The target was an AlpA family transcriptional regulator from Alphaproteobacteria, and the site lay across its helices and an adjoining stretch of strand and loop. The binder was a nanobody.

Target sequence: MDHYSSADDQFLPARKVWERYGVTSMTLHRWLADTAKDFPAPHYIAKRRYWRLADLIAWEQARPRKAA

Starting nanobody: ELQLVESGGGLVQAGGSLTVSCAASGRTDSINYMGWSRQAPGKERELVAGISRDGDAYYADTVKGRFTISRDNAKNTLYLQMNSLKPEDTAMYYCAAYVIDENGDERVYWGQGTQVTVSG

This is the structural model for those sequences.
């Protein structure tokens, strides 16, 4: 059961995700490949990648231990 | 009009090697980066490796040191050399091309996939 399980199923396209974290699209690709980052996987809809906002918030709140 | 066709999949024994290829045609000059993803039965598609137009490569931790991504600009072809293959590498391998349009929005183009099966 996800910690964020409300009816709010807001999704962000890839550009809004990399802009959210102040990185490039290439850096976002590297995050997805980096197991230590544990970045949420996207959903593919109509030839675009989307992330659930709830998954991004959960990842932000988990705070990677190696980021300090 | 951007089209991707994978090939080179097959059955291989654990510990073996295999190269899969992806031929790109059409508007290939619009591609910002390319990559390989894979999907095993009952699982979600996962990123395996990617490479920028400049040749800067990145790999999922599960394949790092065993897989090598490369591209041949003259042939518009992307390669994935897979060594030390394990049964858990069994999946449909998909080529992806990522295009950033003039508005900064990303589109993803997929090939049909090529099956890699590792027995053992």
């Amino acid at each position: 059961m996800d910690h964020y399980s409300s009816a709010d199923d807001q999704f962000l396209p890839a550009r809004k995700v990399w802009e959210r974290y102040g990185v490039t699209s290439m850096t976002l690709h590297r995050w997805l490949a980096d197991t230590a980052k544990d970045f949420p996987a996207p959903h593919y809809i109509a030839k675009r990648r989307y992330w659930r906002l709830a998954d991004l918030i959960a990842w932000e709140q988990a705070r990677p231990r190696k980021a300090a | 009009e951007l089209q991707l066709v994978e090939s080179g999949g097959g059955l291989v024994q654990a510990g073996g090697s295999l190269t899969v290829s992806c031929a790109a045609s059409g508007r290939t000059d619009s591609i910002n980066y390319m990559g390989w993803s894979r999907q095993a039965p009952g699982k979600e598609r996962e990123l395996v490796a990617g490479i920028s137009r400049d040749g800067d490569a990145y790999y999922a931790d599960t394949v790092k040191g065993r897989f090598t991504i490369s591209r041949d600009n003259a042939k518009n072809t992307l390669y994935l050399q897979m060594n030390s293959l394990k049964p858990e590498d069994t999946a449909m391998y998909y080529c992806a091309a990522y295009v950033i349009d003039e508005n900064g929005d990303e589109r993803v183009y997929w090939g049909q996939g090529t099956q890699v099966t590792v027995s053992g």

Every structure and effect reported here came from computational prediction rather than measurement. Residues are numbered sequentially along each chain, not by an antibody scheme.

Initially, binder Tyr33 (CDR1), Tyr58 (CDR2) and Tyr98 (CDR3) gathered around target His29. CDR3 also formed salt bridges to target Arg15 and Arg49, while framework Leu47, Asp61 and Trp110 added further contacts. Each candidate was made from the best design so far, the incumbent.

In the Tyr98 to Phe variant, predicted recognition of the target was poorer than in the starting design. The tyrosine had rested against target His29 and Arg49. Only its hydroxyl was removed, yet the binder could no longer be placed reliably, which the contacts did not explain.

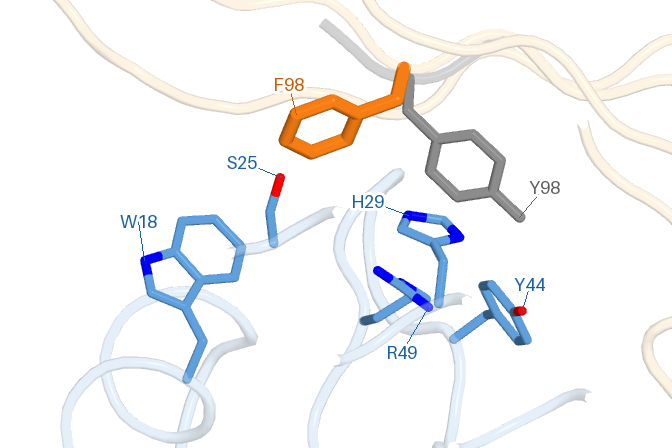
Tyr98 to Phe is shown near target His29 and Arg49, with the old side chain gray, the new one orange and target residues blue. Here and below, any dashes link polar atoms that lie close in one sampled model; the text goes by what most predictions agree on, which may be fewer bonds.

The interface after swapping Gly104 to Lys was plausibly less stable in the model. This CDR3 glycine had only grazed target Arg15 and Trp18, and the candidate had no dependable pose. A positive charge near Arg15, or lost backbone flexibility, may have been responsible.

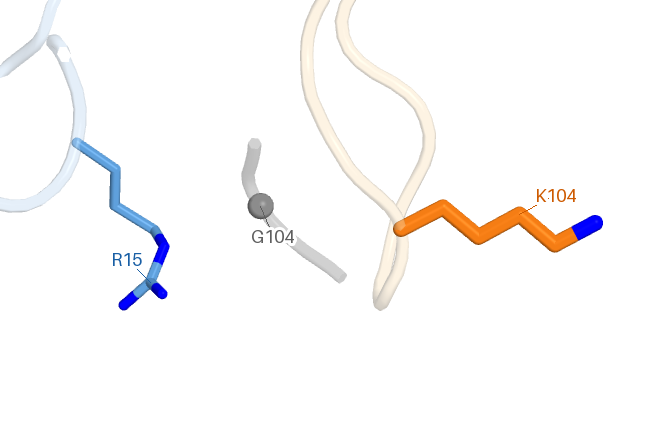
Gly104 to Lys is drawn beside target Arg15.

A candidate combining Tyr33 to Ala with Tyr58 to Arg was set against the incumbent, and its predicted binding was inferior. Tyr33 had contacted target Ser25 and His29, while Tyr58 had lain against Met26, His29 and Arg30, hydrogen bonding to the histidine. No clear pose emerged without the two rings, and neither swap could be blamed individually.

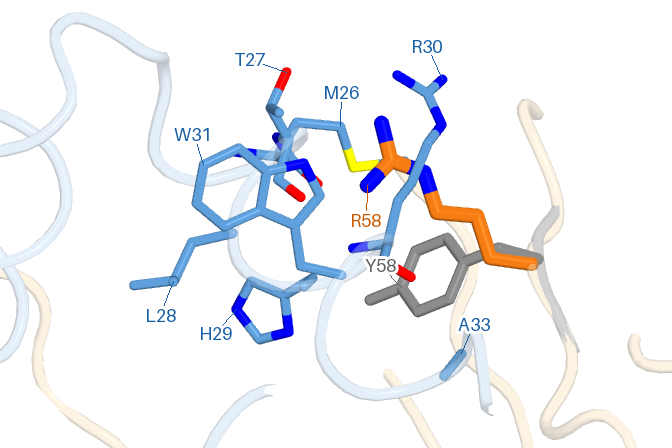
Tyr58 to Arg is shown with target Met26, His29 and Arg30.

When Asn103 to Ile was modeled, it appeared to impair binding. The CDR3 asparagine had made only glancing contact with target Arg15, and the new complex was uncertain. A branched, hydrophobic side chain may have suited this part of the loop poorly.

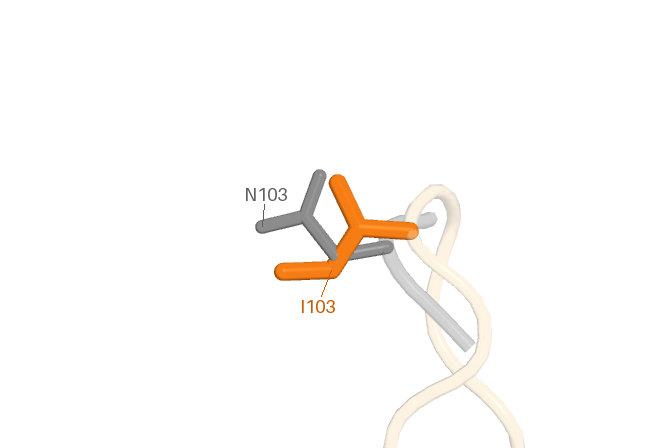
Asn103 to Ile is shown with no target residue close enough to draw.

In predicted binding, Glu106 to Gln made the binder inferior to the incumbent. The CDR3 glutamate had touched target Ala14 and Trp18 and formed a salt bridge with Arg49. Glutamine, similar in size but neutral, gave no reliable placement, suggesting that the charge mattered.

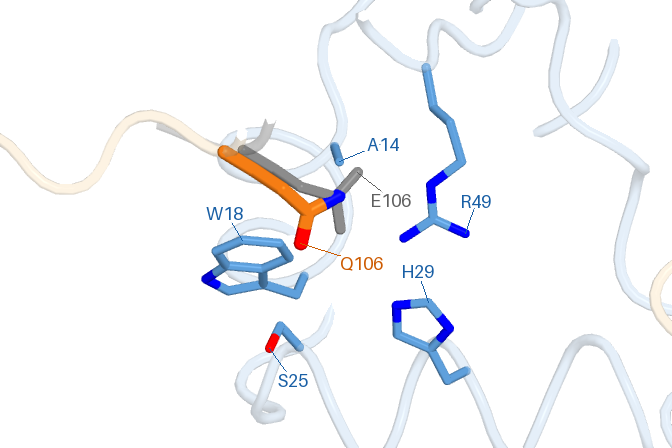
Glu106 to Gln is drawn among target Ala14, Trp18 and Arg49.

As for Tyr58 to Leu, the binder was predicted to bind worse. Its position on the target was unresolved. Leucine offered neither a flat ring for target Met26, His29 and Arg30 nor a hydroxyl for hydrogen bonding, so hydrophobicity alone seemed insufficient.

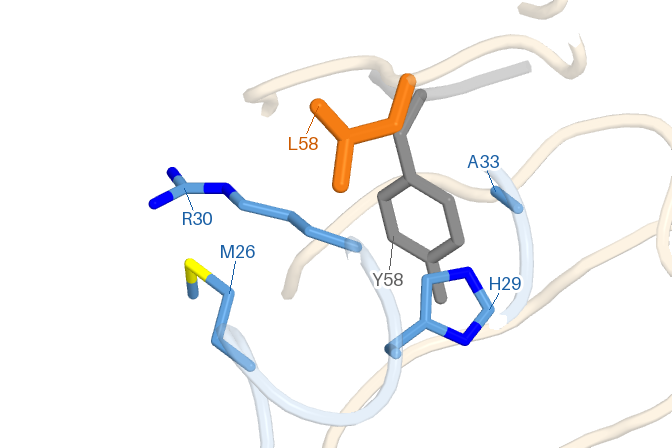
Tyr58 to Leu is shown against target Met26, His29 and Arg30.

In the Tyr59 to Phe variant, computed recognition was about equal to the incumbent's. Either ring merely brushed target Ala33, so this CDR2 hydroxyl probably contributed little. The swap was not kept.

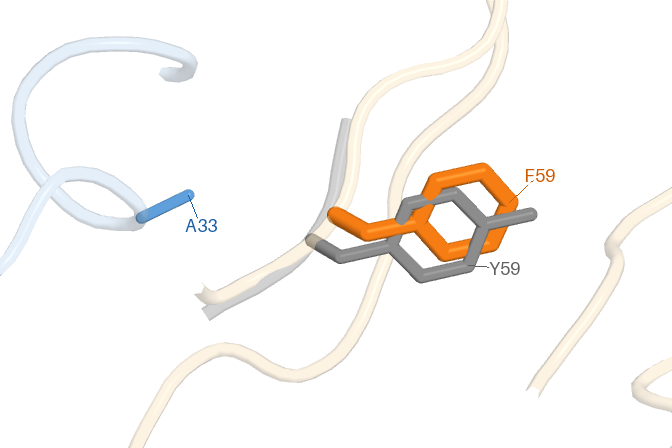
Tyr59 to Phe is drawn near target Ala33.

The modeled interface after Glu106 to Tyr was plausibly less stable. No trustworthy pose was found. As with glutamine, the charge that paired with target Arg49 was gone, and an aromatic ring apparently could not compensate.

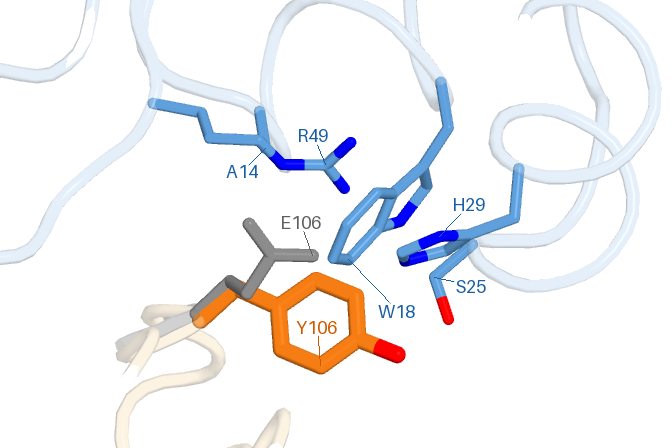
Glu106 to Tyr is shown with target Trp18 and Arg49.

Asn32 to Asp together with Tyr98 to Phe was compared with the incumbent, and predicted binding was superior. Phe98 retained the contacts with target His29 and Arg49, and binder Arg107 gained packing against target Arg48. Position 32, in CDR1, made no steady contact before or after. Because Phe98 alone had done worse, Asp32 made the difference in this pairing, perhaps through loop shape or distant attraction to the basic site. Both swaps were carried forward.

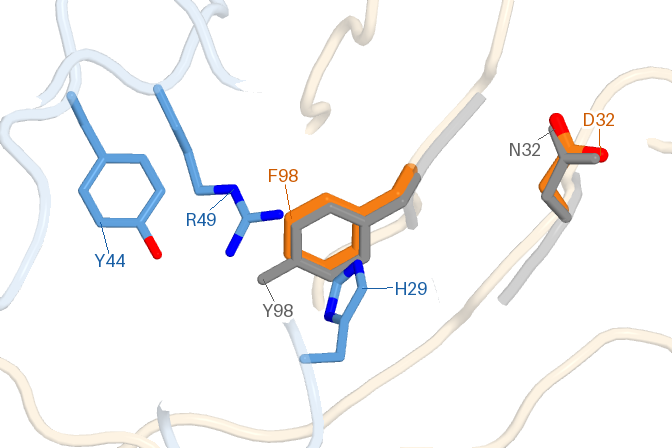
Tyr98 to Phe and Asn32 to Asp are shown with target His29, Tyr44 and Arg49.

In expected binding, Arg107 to Trp made the binder superior to the new incumbent. The CDR3 arginine had held a positive charge close to target Lys47 and Arg48. Tryptophan lay against both, probably relieving repulsion while offering their long side chains a broad surface. It was retained.

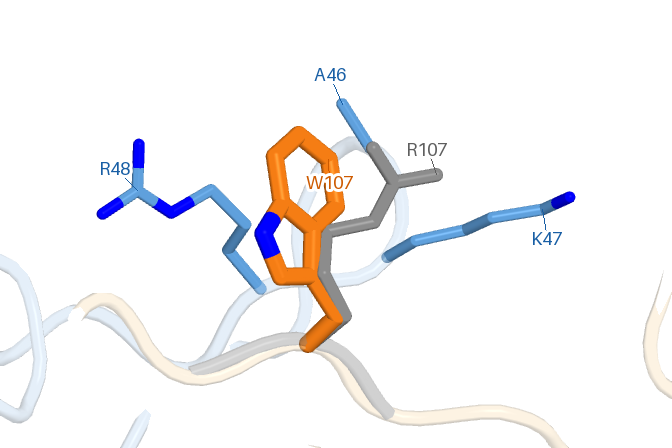
Arg107 to Trp is drawn beside target Lys47 and Arg48.

With Phe98 to Tyr and Trp107 to Thr, the binder ended up with far worse predicted binding. Tyr98 still met target His29 and Arg49, whereas Thr107 reached Lys47 but no longer Arg48. That loss was a possible cause, although the restored hydroxyl could also have contributed.

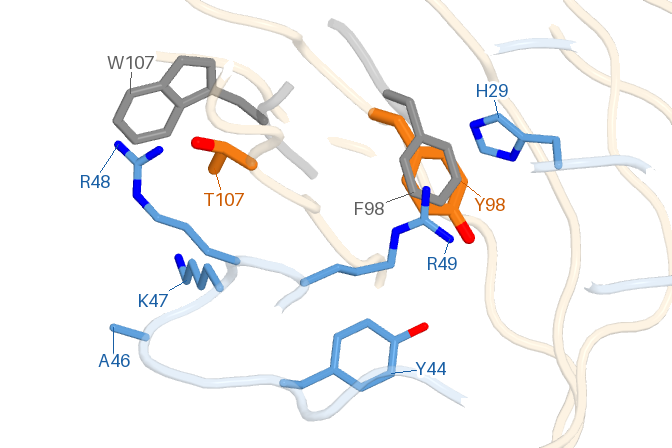
Phe98 to Tyr and Trp107 to Thr are shown with target His29, Lys47, Arg48 and Arg49.

In the Val108 to Tyr variant, modeled recognition was far poorer than in the incumbent. The CDR3 valine had sat against target Tyr44, with a backbone-to-backbone hydrogen bond to Lys47. Tyrosine kept both and added packing with target Lys47 and Arg48, but binder Tyr33 lost its hydrogen bond and packing with target Ser25. The extra bulk may have shifted the binder.

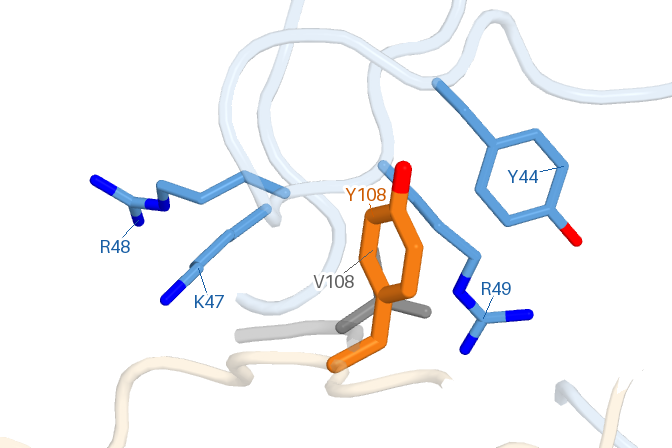
Val108 to Tyr is drawn with target Tyr44, Lys47 and Arg48.

The interface after Asp105 to Gly and Val108 to Thr was predicted to be far less stable. One swap removed the salt bridge to target Arg15, and the other put a polar group where valine had met target Tyr44. No convincing pose remained, and the two effects could not be separated.

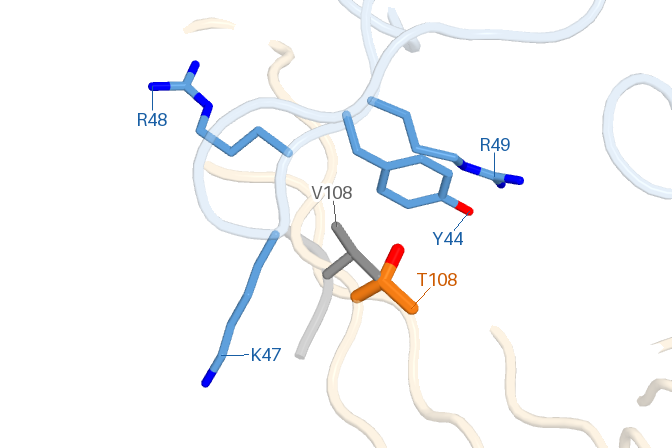
Val108 to Thr is shown near target Tyr44 and Lys47.

The Phe98 to Asn candidate was set against the incumbent, and its computed binding was inferior. Asparagine touched target His29 but not Arg49. Binder Asp32 gained a hydrogen bond to target Ser25 as binder Tyr33 lost its hold there, suggesting an unfavorable rearrangement around the smaller side chain.

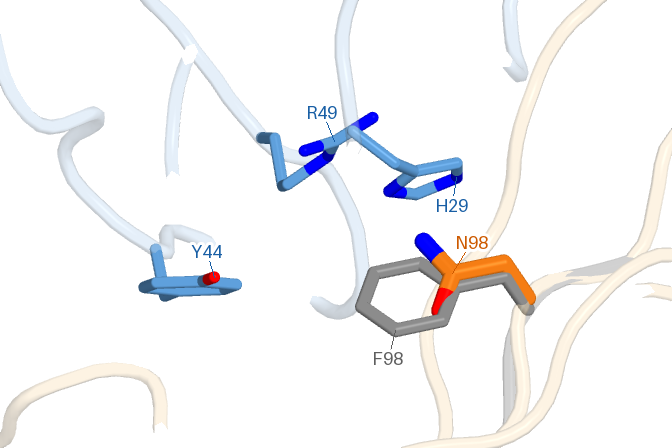
Phe98 to Asn is drawn among target His29, Tyr44 and Arg49.

Modeling Ser52 to Leu indicated impaired binding. The CDR2 serine had contacted target Met26, whereas leucine met His29 and Arg30. New contacts included a salt bridge from binder Asp54 to target Arg30, but binder Leu47 left target Leu32 and Ala33, and binder Tyr58 left Met26. The larger residue seemed to displace useful packing.

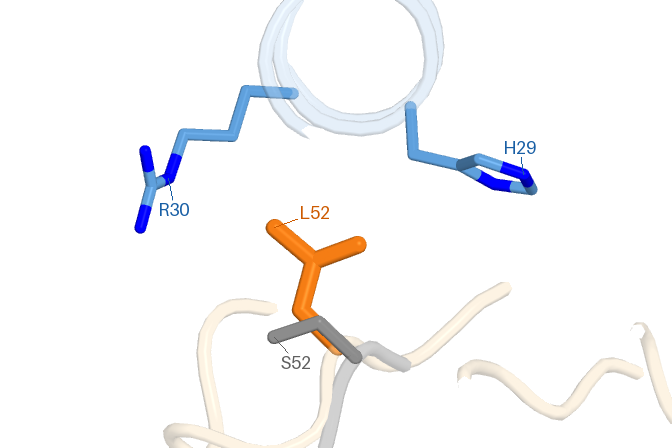
Ser52 to Leu is shown beside target His29 and Arg30.

In predicted binding, Tyr58 to His with Ile100 to Lys made the binder far inferior to the incumbent. Tyr58 had covered target Met26, His29 and Arg30, while Ile100 in CDR3 had only skimmed target Trp18 and Ser25. The candidate could not be placed with confidence; the smaller ring, the added positive charge or both may have been responsible.

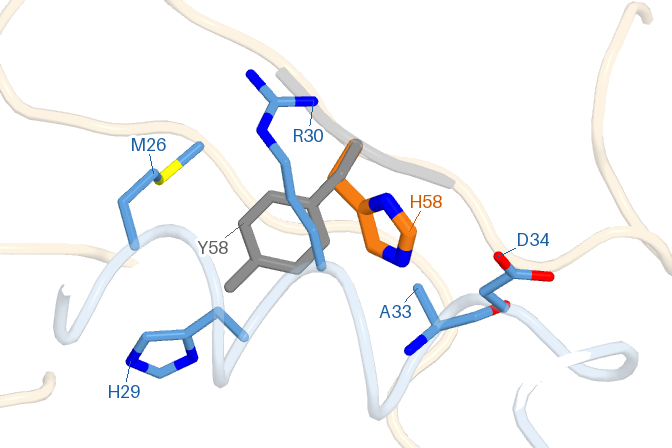
Tyr58 to His is drawn with target Met26, His29 and Arg30.

As for Phe98 to Ile, the binder was expected to bind far worse. Like asparagine, isoleucine kept contact with target His29 and lost Arg49. With polar and aliphatic replacements both falling short, spanning the two appeared to require a ring's reach.

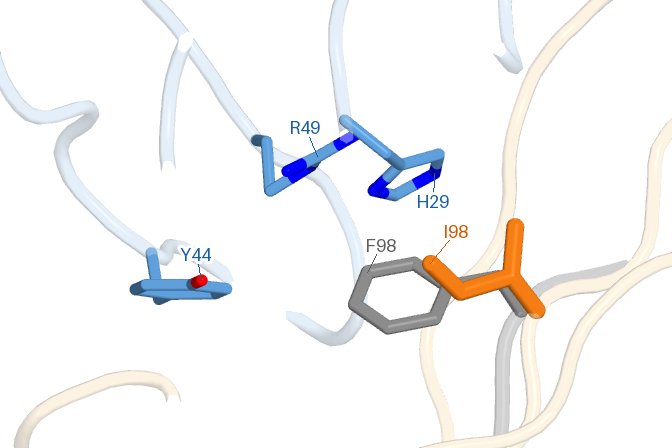
Phe98 to Ile is shown among target His29, Tyr44 and Arg49.

In the Glu102 to Ser variant, predicted recognition was improved over the incumbent, and the swap was kept. Neither residue at this CDR3 position contacted the target steadily. Binder Asp61 gained a hydrogen bond to the backbone of target Thr35, but the contacts did not reveal how the swap brought this about.

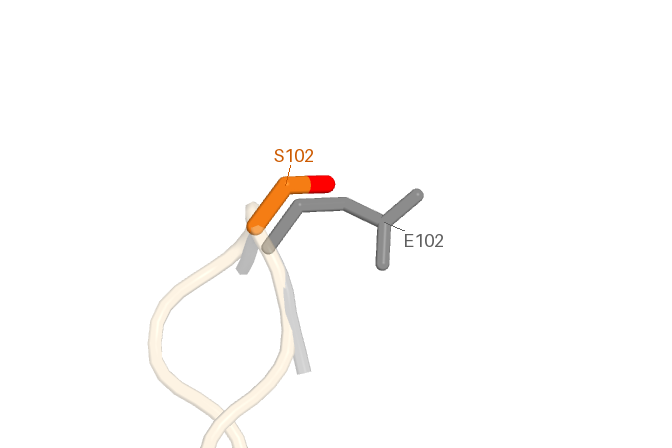
Glu102 to Ser is shown with no target residue near enough to draw.

This last candidate was the best overall, carrying Asn32 to Asp, Tyr98 to Phe, Glu102 to Ser and Arg107 to Trp. Its interface was modeled with confidence, and its predicted binding was far better than that of the starting design.

Final nanobody: ELQLVESGGGLVQAGGSLTVSCAASGRTDSIDYMGWSRQAPGKERELVAGISRDGDAYYADTVKGRFTISRDNAKNTLYLQMNSLKPEDTAMYYCAAFVIDSNGDEWVYWGQGTQVTVSG

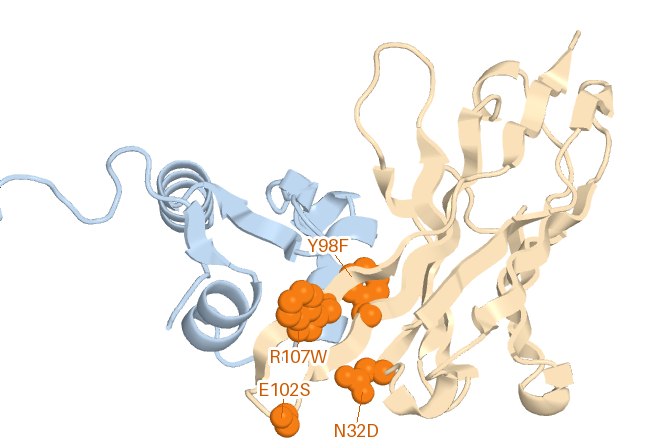
The final complex is shown with the target pale blue, the binder pale orange and side chains that differ from the start as orange spheres.

Overall, the predictions favored aromatic binder residues around target His29: Tyr33, Tyr58 and Phe98, the last only when accompanied by Asp32. The target's basic residues were best met by acidic Glu106 at Arg49, probably Asp105 at Arg15, and a large, neutral Trp107 at Arg48. Compact side chains were preferred at binder Ser52, against target Met26, and at binder Val108, which met target Tyr44 and paired with the Lys47 backbone. Framework Leu47, Asp61 and Trp110 extended the interface, and serine was favored over glutamate at the noncontacting position 102. The predictions argued against shrinking the binder's central rings, neutralizing position 106, enlarging positions 52 or 108, putting isoleucine at 103, or placing positive charge at 104 or 107.